# Fitting a nanobody to nucleoside 2-deoxyribosyltransferase

How do you grip a surface where greasy side chains lie among charged ones? Covering hydrocarbon releases ordered water, but covering a charge is costly unless something takes the water's place. Our target, a nucleoside 2-deoxyribosyltransferase from Variovorax, poses this problem on a largely helical face.

The target sequence: MPTRPRVYLAGPDVFRPDAAEHFALMAAVCERLGLEALSPFDASINAGTSPHTIYAKNMELLRSAQGVVANLAPFRGAEPDSGTVFEVGVASALGLPVVGYGAKGVGVILVSAATLAPTAEDALQVMAGRLKS

The starting nanobody: EVQLVESGGGLVQPGGSLRLSCAASGGTVDYAIWGWFRQAPGKEREFVAAIIQDAGPGAYADSVKGRFTISADNSKNTAYLQMNSLKPEDTAVYYCAKQSDSGGVDWGQGTLVTVSS

In silico complex, binder last:
């Protein structure tokens, strides 16, 4: 039986030029905290990959997770990434713990669906405490 | 806004040691995720090491485990990479990275490490 809880790393970070490095840092921290990172980043995804295929892959990862850490920082405007907020909603409906970070003034539904932490490292530490105790 | 400055690169013989430093300014150090990455000529940038400042030991790529040690000093807002038993395949530009408070990654400009006889 695996002893490391699996945490899905939701966020628009997949769209960054340095996405691979971002998720490598997050995964290294997860490993140090006794968690297994489930990253939405996939080097095989390219401009020709359909949005449905990306969605299906992300839902499979999310359904296999024991928790979600979500980047809720503003993205392309004042609001968090809509895909990330959708995934928070799905995780909440599945009864998974959700910790969000980077949020700037979020609505009552998000603060009800997720615990908020100020930084990615704080969010991962909170998640580790919930899943390993 | 965080700025990262790497130092300590240089030319060293195989089997030698170097210590890299990364000084941060303009950010908070208390809950930072620090990382080191490297890029050899003609290759993709690769992960080397990461540490949470208040969480203890670092995590390492398999290729450097047992030879490299990442550490951090909160009072100086600085991270370090101690590199021992250096090999020619460790030759690369080494980049410091820091997870930002807003969810991004801040990068330094890099310091060159050359391992050659």

Every structure and outcome here comes from computation, and none has been measured at the bench. Numbering runs sequentially along each chain, with no antibody scheme. Each step alters the baseline, our best design so far, and only improvements are carried forward.

## CDR2 and the target's helices

We begin with A50->L, where the binder's alanine just grazes target L25 and A28. Would this swap improve our predicted hit?

No, it is a setback, and the variant finds no reliable binding position. Leucine may crowd this arrangement, though without a dependable structure that is a guess.

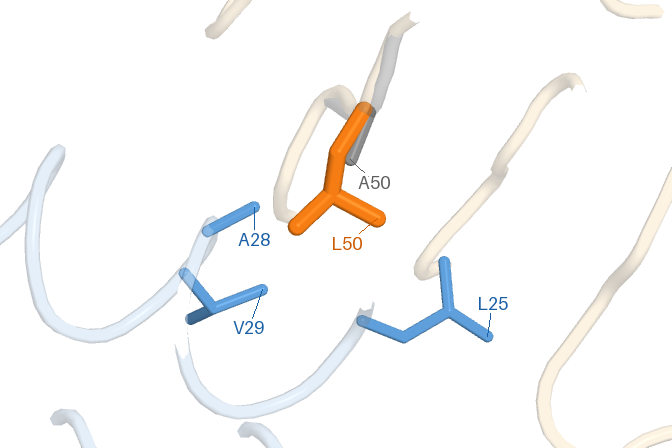
A50->L overlaid on the baseline's pose near target L25, A28 and V29, with the old side chain gray, the new one orange and target residues blue. Dashes in these pictures mark polar contacts in a single prediction; the text goes by what most predictions agree on, which may be fewer bonds.

Binder I52 rests against target V29 and L33. Is I52->M a stronger or weaker binder in the model?

Stronger, and it becomes the baseline. Methionine keeps those partners and reaches target E121, which also gains a backbone hydrogen bond with binder Q53. A longer, flexible side chain probably spans this patch more easily.

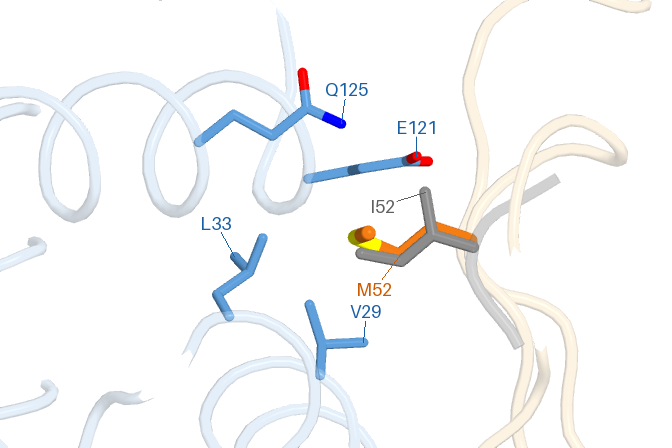
I52->M with target V29, L33, E121 and Q125.

Binder A55 has no lasting contact with the target. What would you expect A55->S to do to binding?

Probably nothing, the prediction says. Serine only skims target E121, so its hydroxyl seems to add little.

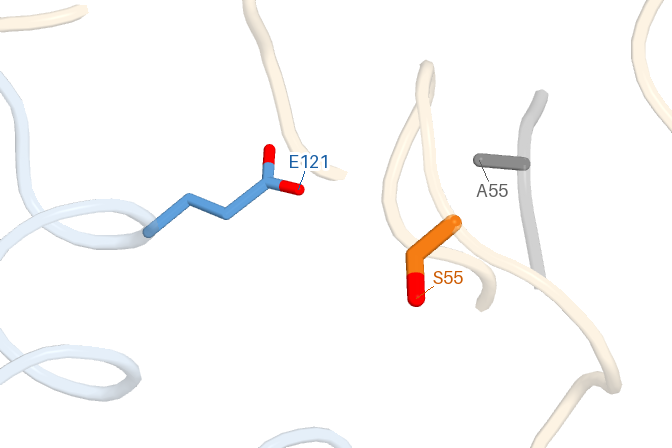
A55->S beside target E121.

Binder Q53 leans on target E121 and shares that backbone hydrogen bond, while A97 in CDR3 brushes target L25. True or false: Q53->I with A97->L would outperform the baseline.

False, it is predicted to underperform badly, and no convincing complex forms. Branching at 53 or bulk at 97 could be responsible, and we cannot separate them.

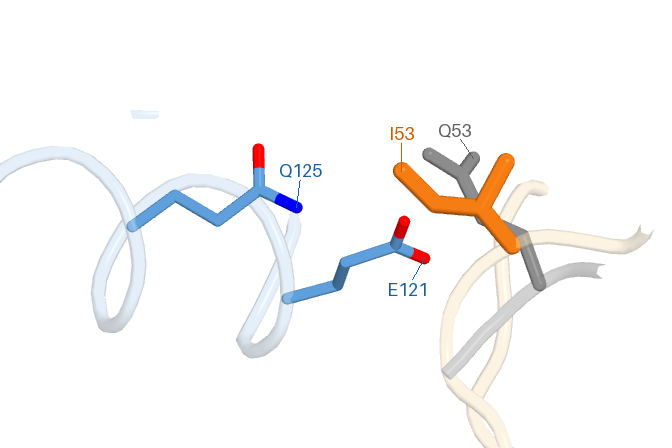
Q53->I near target E121 and Q125.

If we introduce Q53->W alone, at that same contact with target E121, should we expect improvement?

No, expect no meaningful change. The backbone bond survives, suggesting that it does not require glutamine. Binder Y31 gains contact with target T119, while binder A32 loses its backbone bond to E121.

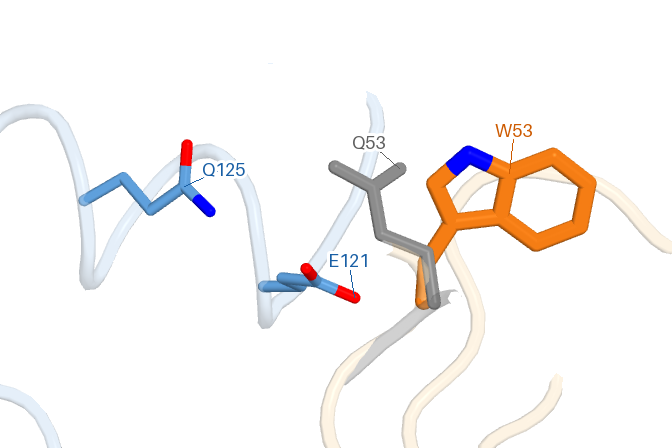
Q53->W near target E121 and Q125.

## CDR3 and CDR1

Binder V105 sits against target D18, H22 and L25. Would V105->L improve our predicted hit?

Yes, by a large margin, and we keep it. Leucine lies against target E21 and H22, while binder F37 loses target A24 and L25, and binder F47 loses A24. Leucine's longer reach may fit better here, but the contacts do not explain so large a gain.

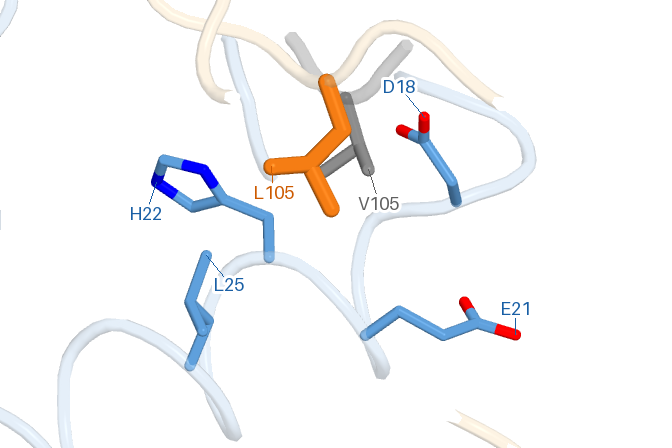
V105->L among target D18, E21, H22 and L25.

Binder I33 meets target L25, V29 and E121, and binder G103 lightly brushes target D13, H22, N71 and Y101. Is I33->L with G103->W predicted to be stronger or weaker?

Weaker. Tryptophan settles against target P12, R16 and F75, with a backbone hydrogen bond to R16, but leucine at 33 loses E121. Either swap could be the cause, and added contacts evidently guarantee nothing.

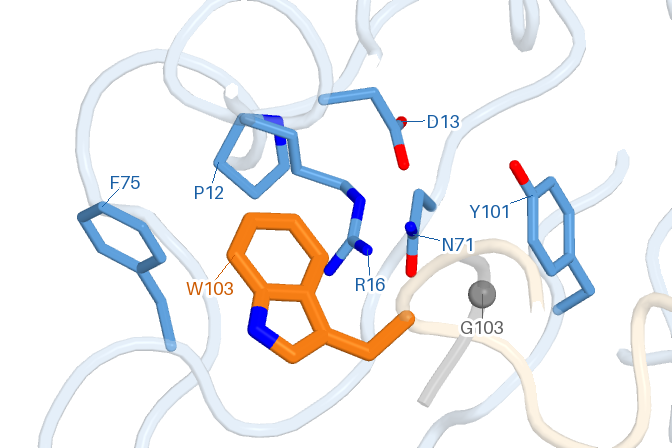
G103->W with target P12, D13, R16, N71, F75 and Y101.

Binder Y31 rests on target T119, and G103 again has only those faint contacts. What should Y31->I with G103->A do to binding?

Probably nothing, as computed. Isoleucine shifts to target E121, alanine makes a backbone bond to target R16, and binder Q99 bonds to target H22. These changes may be minor, or they may cancel.

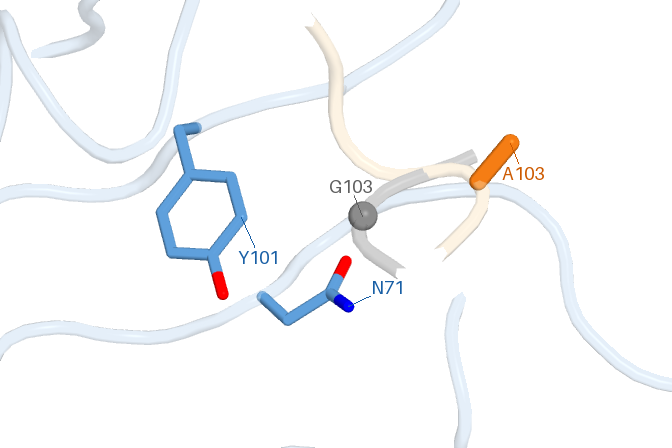
G103->A near target N71 and Y101.

Binder G35 makes glancing contact with target L25. True or false: G35->N would outperform the baseline.

False, its predicted binding is far poorer, with no trustworthy pose. A polar amide probably lacks both room and bonding partners beside that leucine.

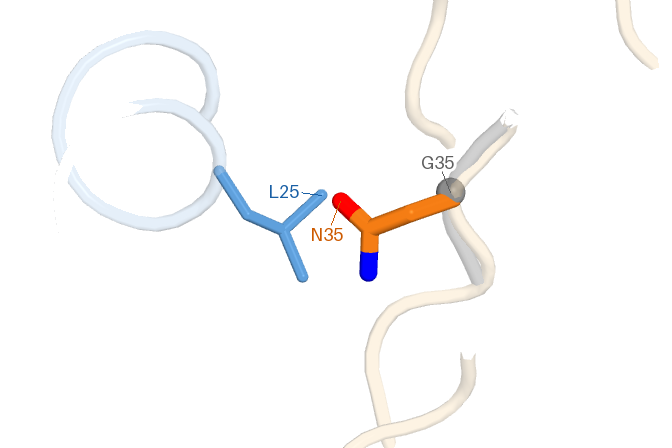
G35->N overlaid on the baseline's pose beside target L25.

Binder A32 now only skims target E121. If we introduce A32->G, should we expect improvement?

Yes, improvement is expected, and this becomes the baseline. Glycine's own contact stays faint, but binder F37 regains target L25 and binder L105 reaches target D18. A freer backbone may let the nanobody seat itself better.

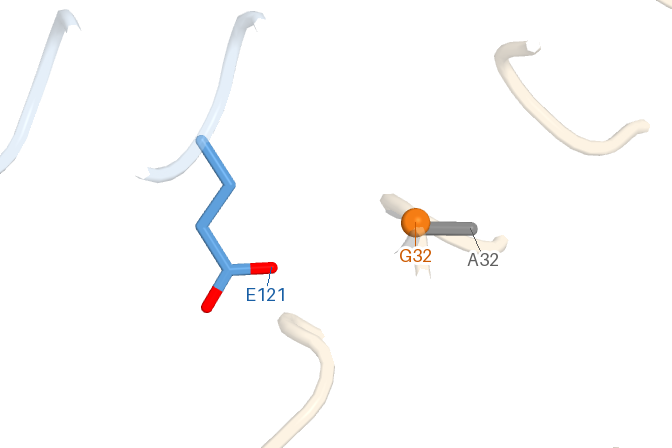
A32->G beside target E121.

## Around target A28, R32 and R16

Binder A59 nestles against target A28. Would A59->Y improve our predicted hit?

No, it is a setback. Tyrosine keeps A28 and adds target E31, but the newly gained F37 and L105 contacts disappear. The ring may prop the binder away from the helix.

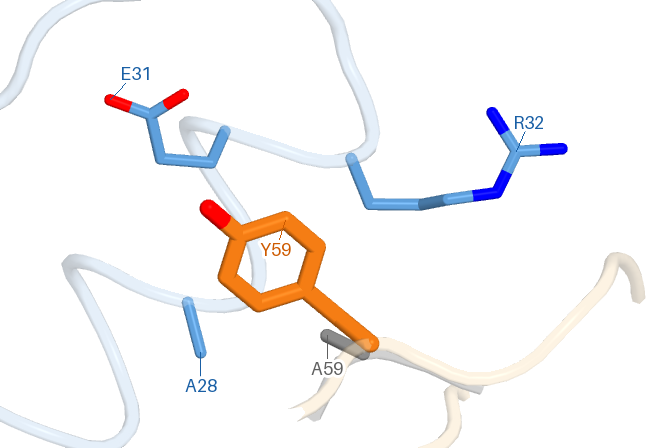
A59->Y with target A28, E31 and R32.

Binder G58 grazes target R32, and binder G104 grazes target R16. Is G58->S with G104->Y stronger or weaker in the model?

Neither, it is about on par. Serine makes a backbone bond to R32, while tyrosine lies against target P12, R16 and A73 and bonds to the backbone of P74. Those same F37 and L105 contacts vanish again, perhaps offsetting the gains here and elsewhere.

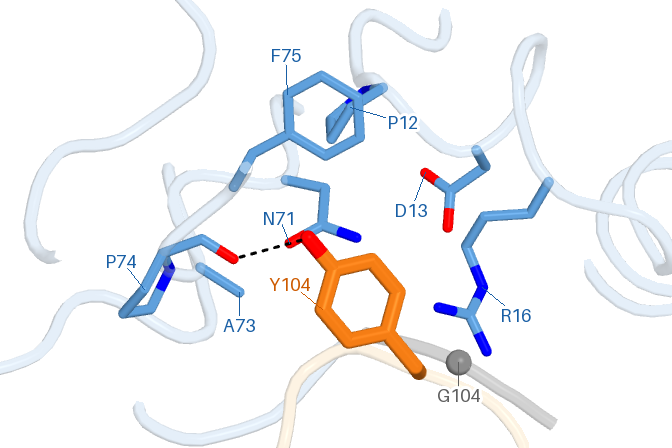
G104->Y with target P12, R16, A73, P74 and F75.

Binder P57 presses against target R32, which G58 only brushes. What would you expect P57->Q with G58->A to do to binding?

Probably strengthen it, by the prediction, so both are carried forward. Glutamine stays against R32 and hydrogen-bonds to target Q125, and alanine makes a backbone bond to R32. Binder F47 also gains target L25, and binder A55 a backbone bond to target E121. The loop may fit this polar rim better, but neither swap can claim the credit alone.

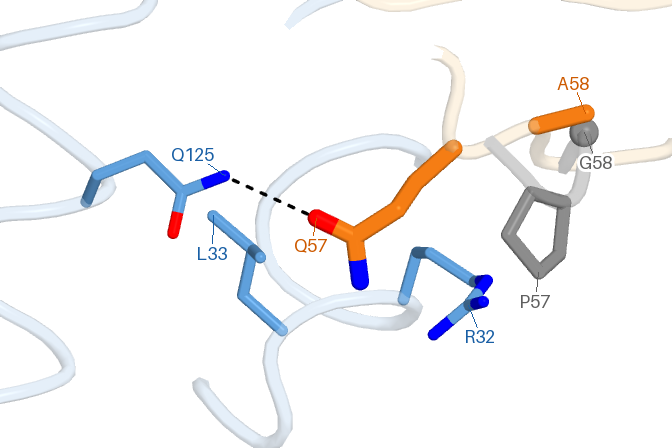
P57->Q and G58->A with target R32, L33 and Q125.

In this baseline, binder A50 lightly meets target L25 and V29. True or false: A50->L would now outperform it.

False, the two are predicted to tie. Leucine contacts target L25, A28 and V29, but binder I33 loses V29, F47 loses L25 and M52 loses L33. It seems to compete with its neighbours for space, which the starting design may have been less able to tolerate.

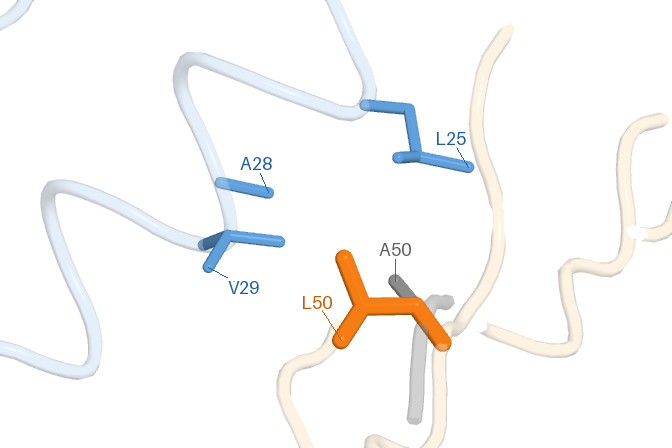
A50->L against target L25, A28 and V29.

Binder G103 sits at the fringe of target D13 and N71. If we introduce G103->D, should we expect improvement?

No, expect no meaningful change. Aspartate makes a backbone bond to target R16, with no salt bridge, and binder F37 loses target L25. Tryptophan and alanine made that bond too, and none of these variants improved, so it probably counts for little.

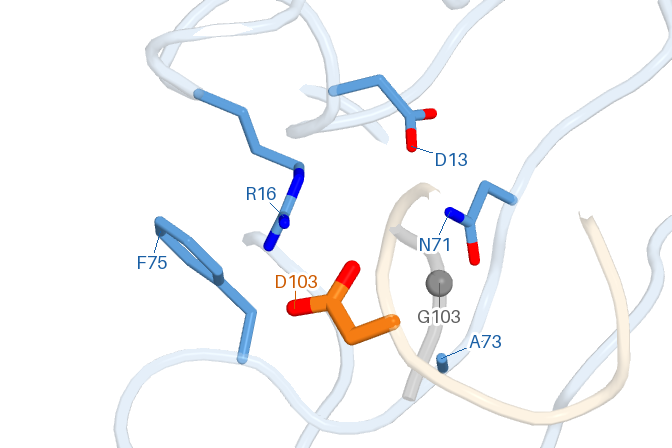
G103->D with target D13, R16, N71, A73 and F75.

## What this target wants

The best design carries A32->G, I52->M, P57->Q, G58->A and V105->L. It is predicted to bind far better than the start, through a confidently modelled interface.

The final sequence: EVQLVESGGGLVQPGGSLRLSCAASGGTVDYGIWGWFRQAPGKEREFVAAIMQDAGQAAYADSVKGRFTISADNSKNTAYLQMNSLKPEDTAVYYCAKQSDSGGLDWGQGTLVTVSS

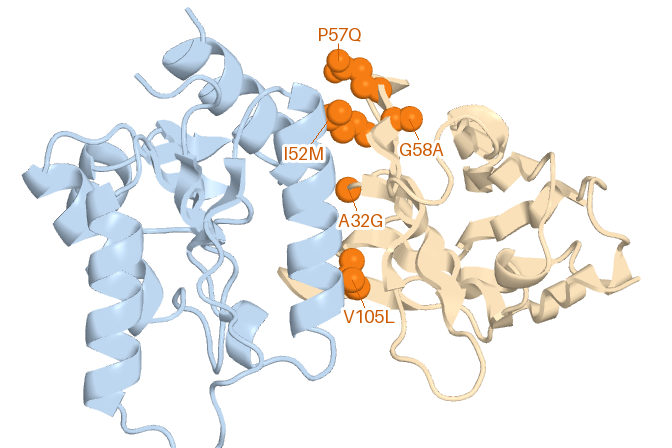
The final complex, with the target pale blue, the binder pale orange and side chains that differ from the start as orange spheres.

The predictions favor hydrophobic cover for target L25, A28, V29 and L33, supplied by binder I33, F37, F47, a flexible M52 and a small A59. Leucine at binder 105, against target E21 and H22, brings the largest modelled gain.

Around that core, they favor polar partners. Binder R45 forms a salt bridge with target E21, W107 bonds to target D18, and Q57 to target Q125. Backbone bonds tie binder 53 to 55 to target E121, and binder 58 to target R32.

They also favor glycine at binder 32 and 35 and alanine at 50. Avoid asparagine at 35, tyrosine at 59, and the pairs Q53->I with A97->L and I33->L with G103->W. Larger residues reaching toward target R16 add contacts, but no design carrying them shows a predicted benefit.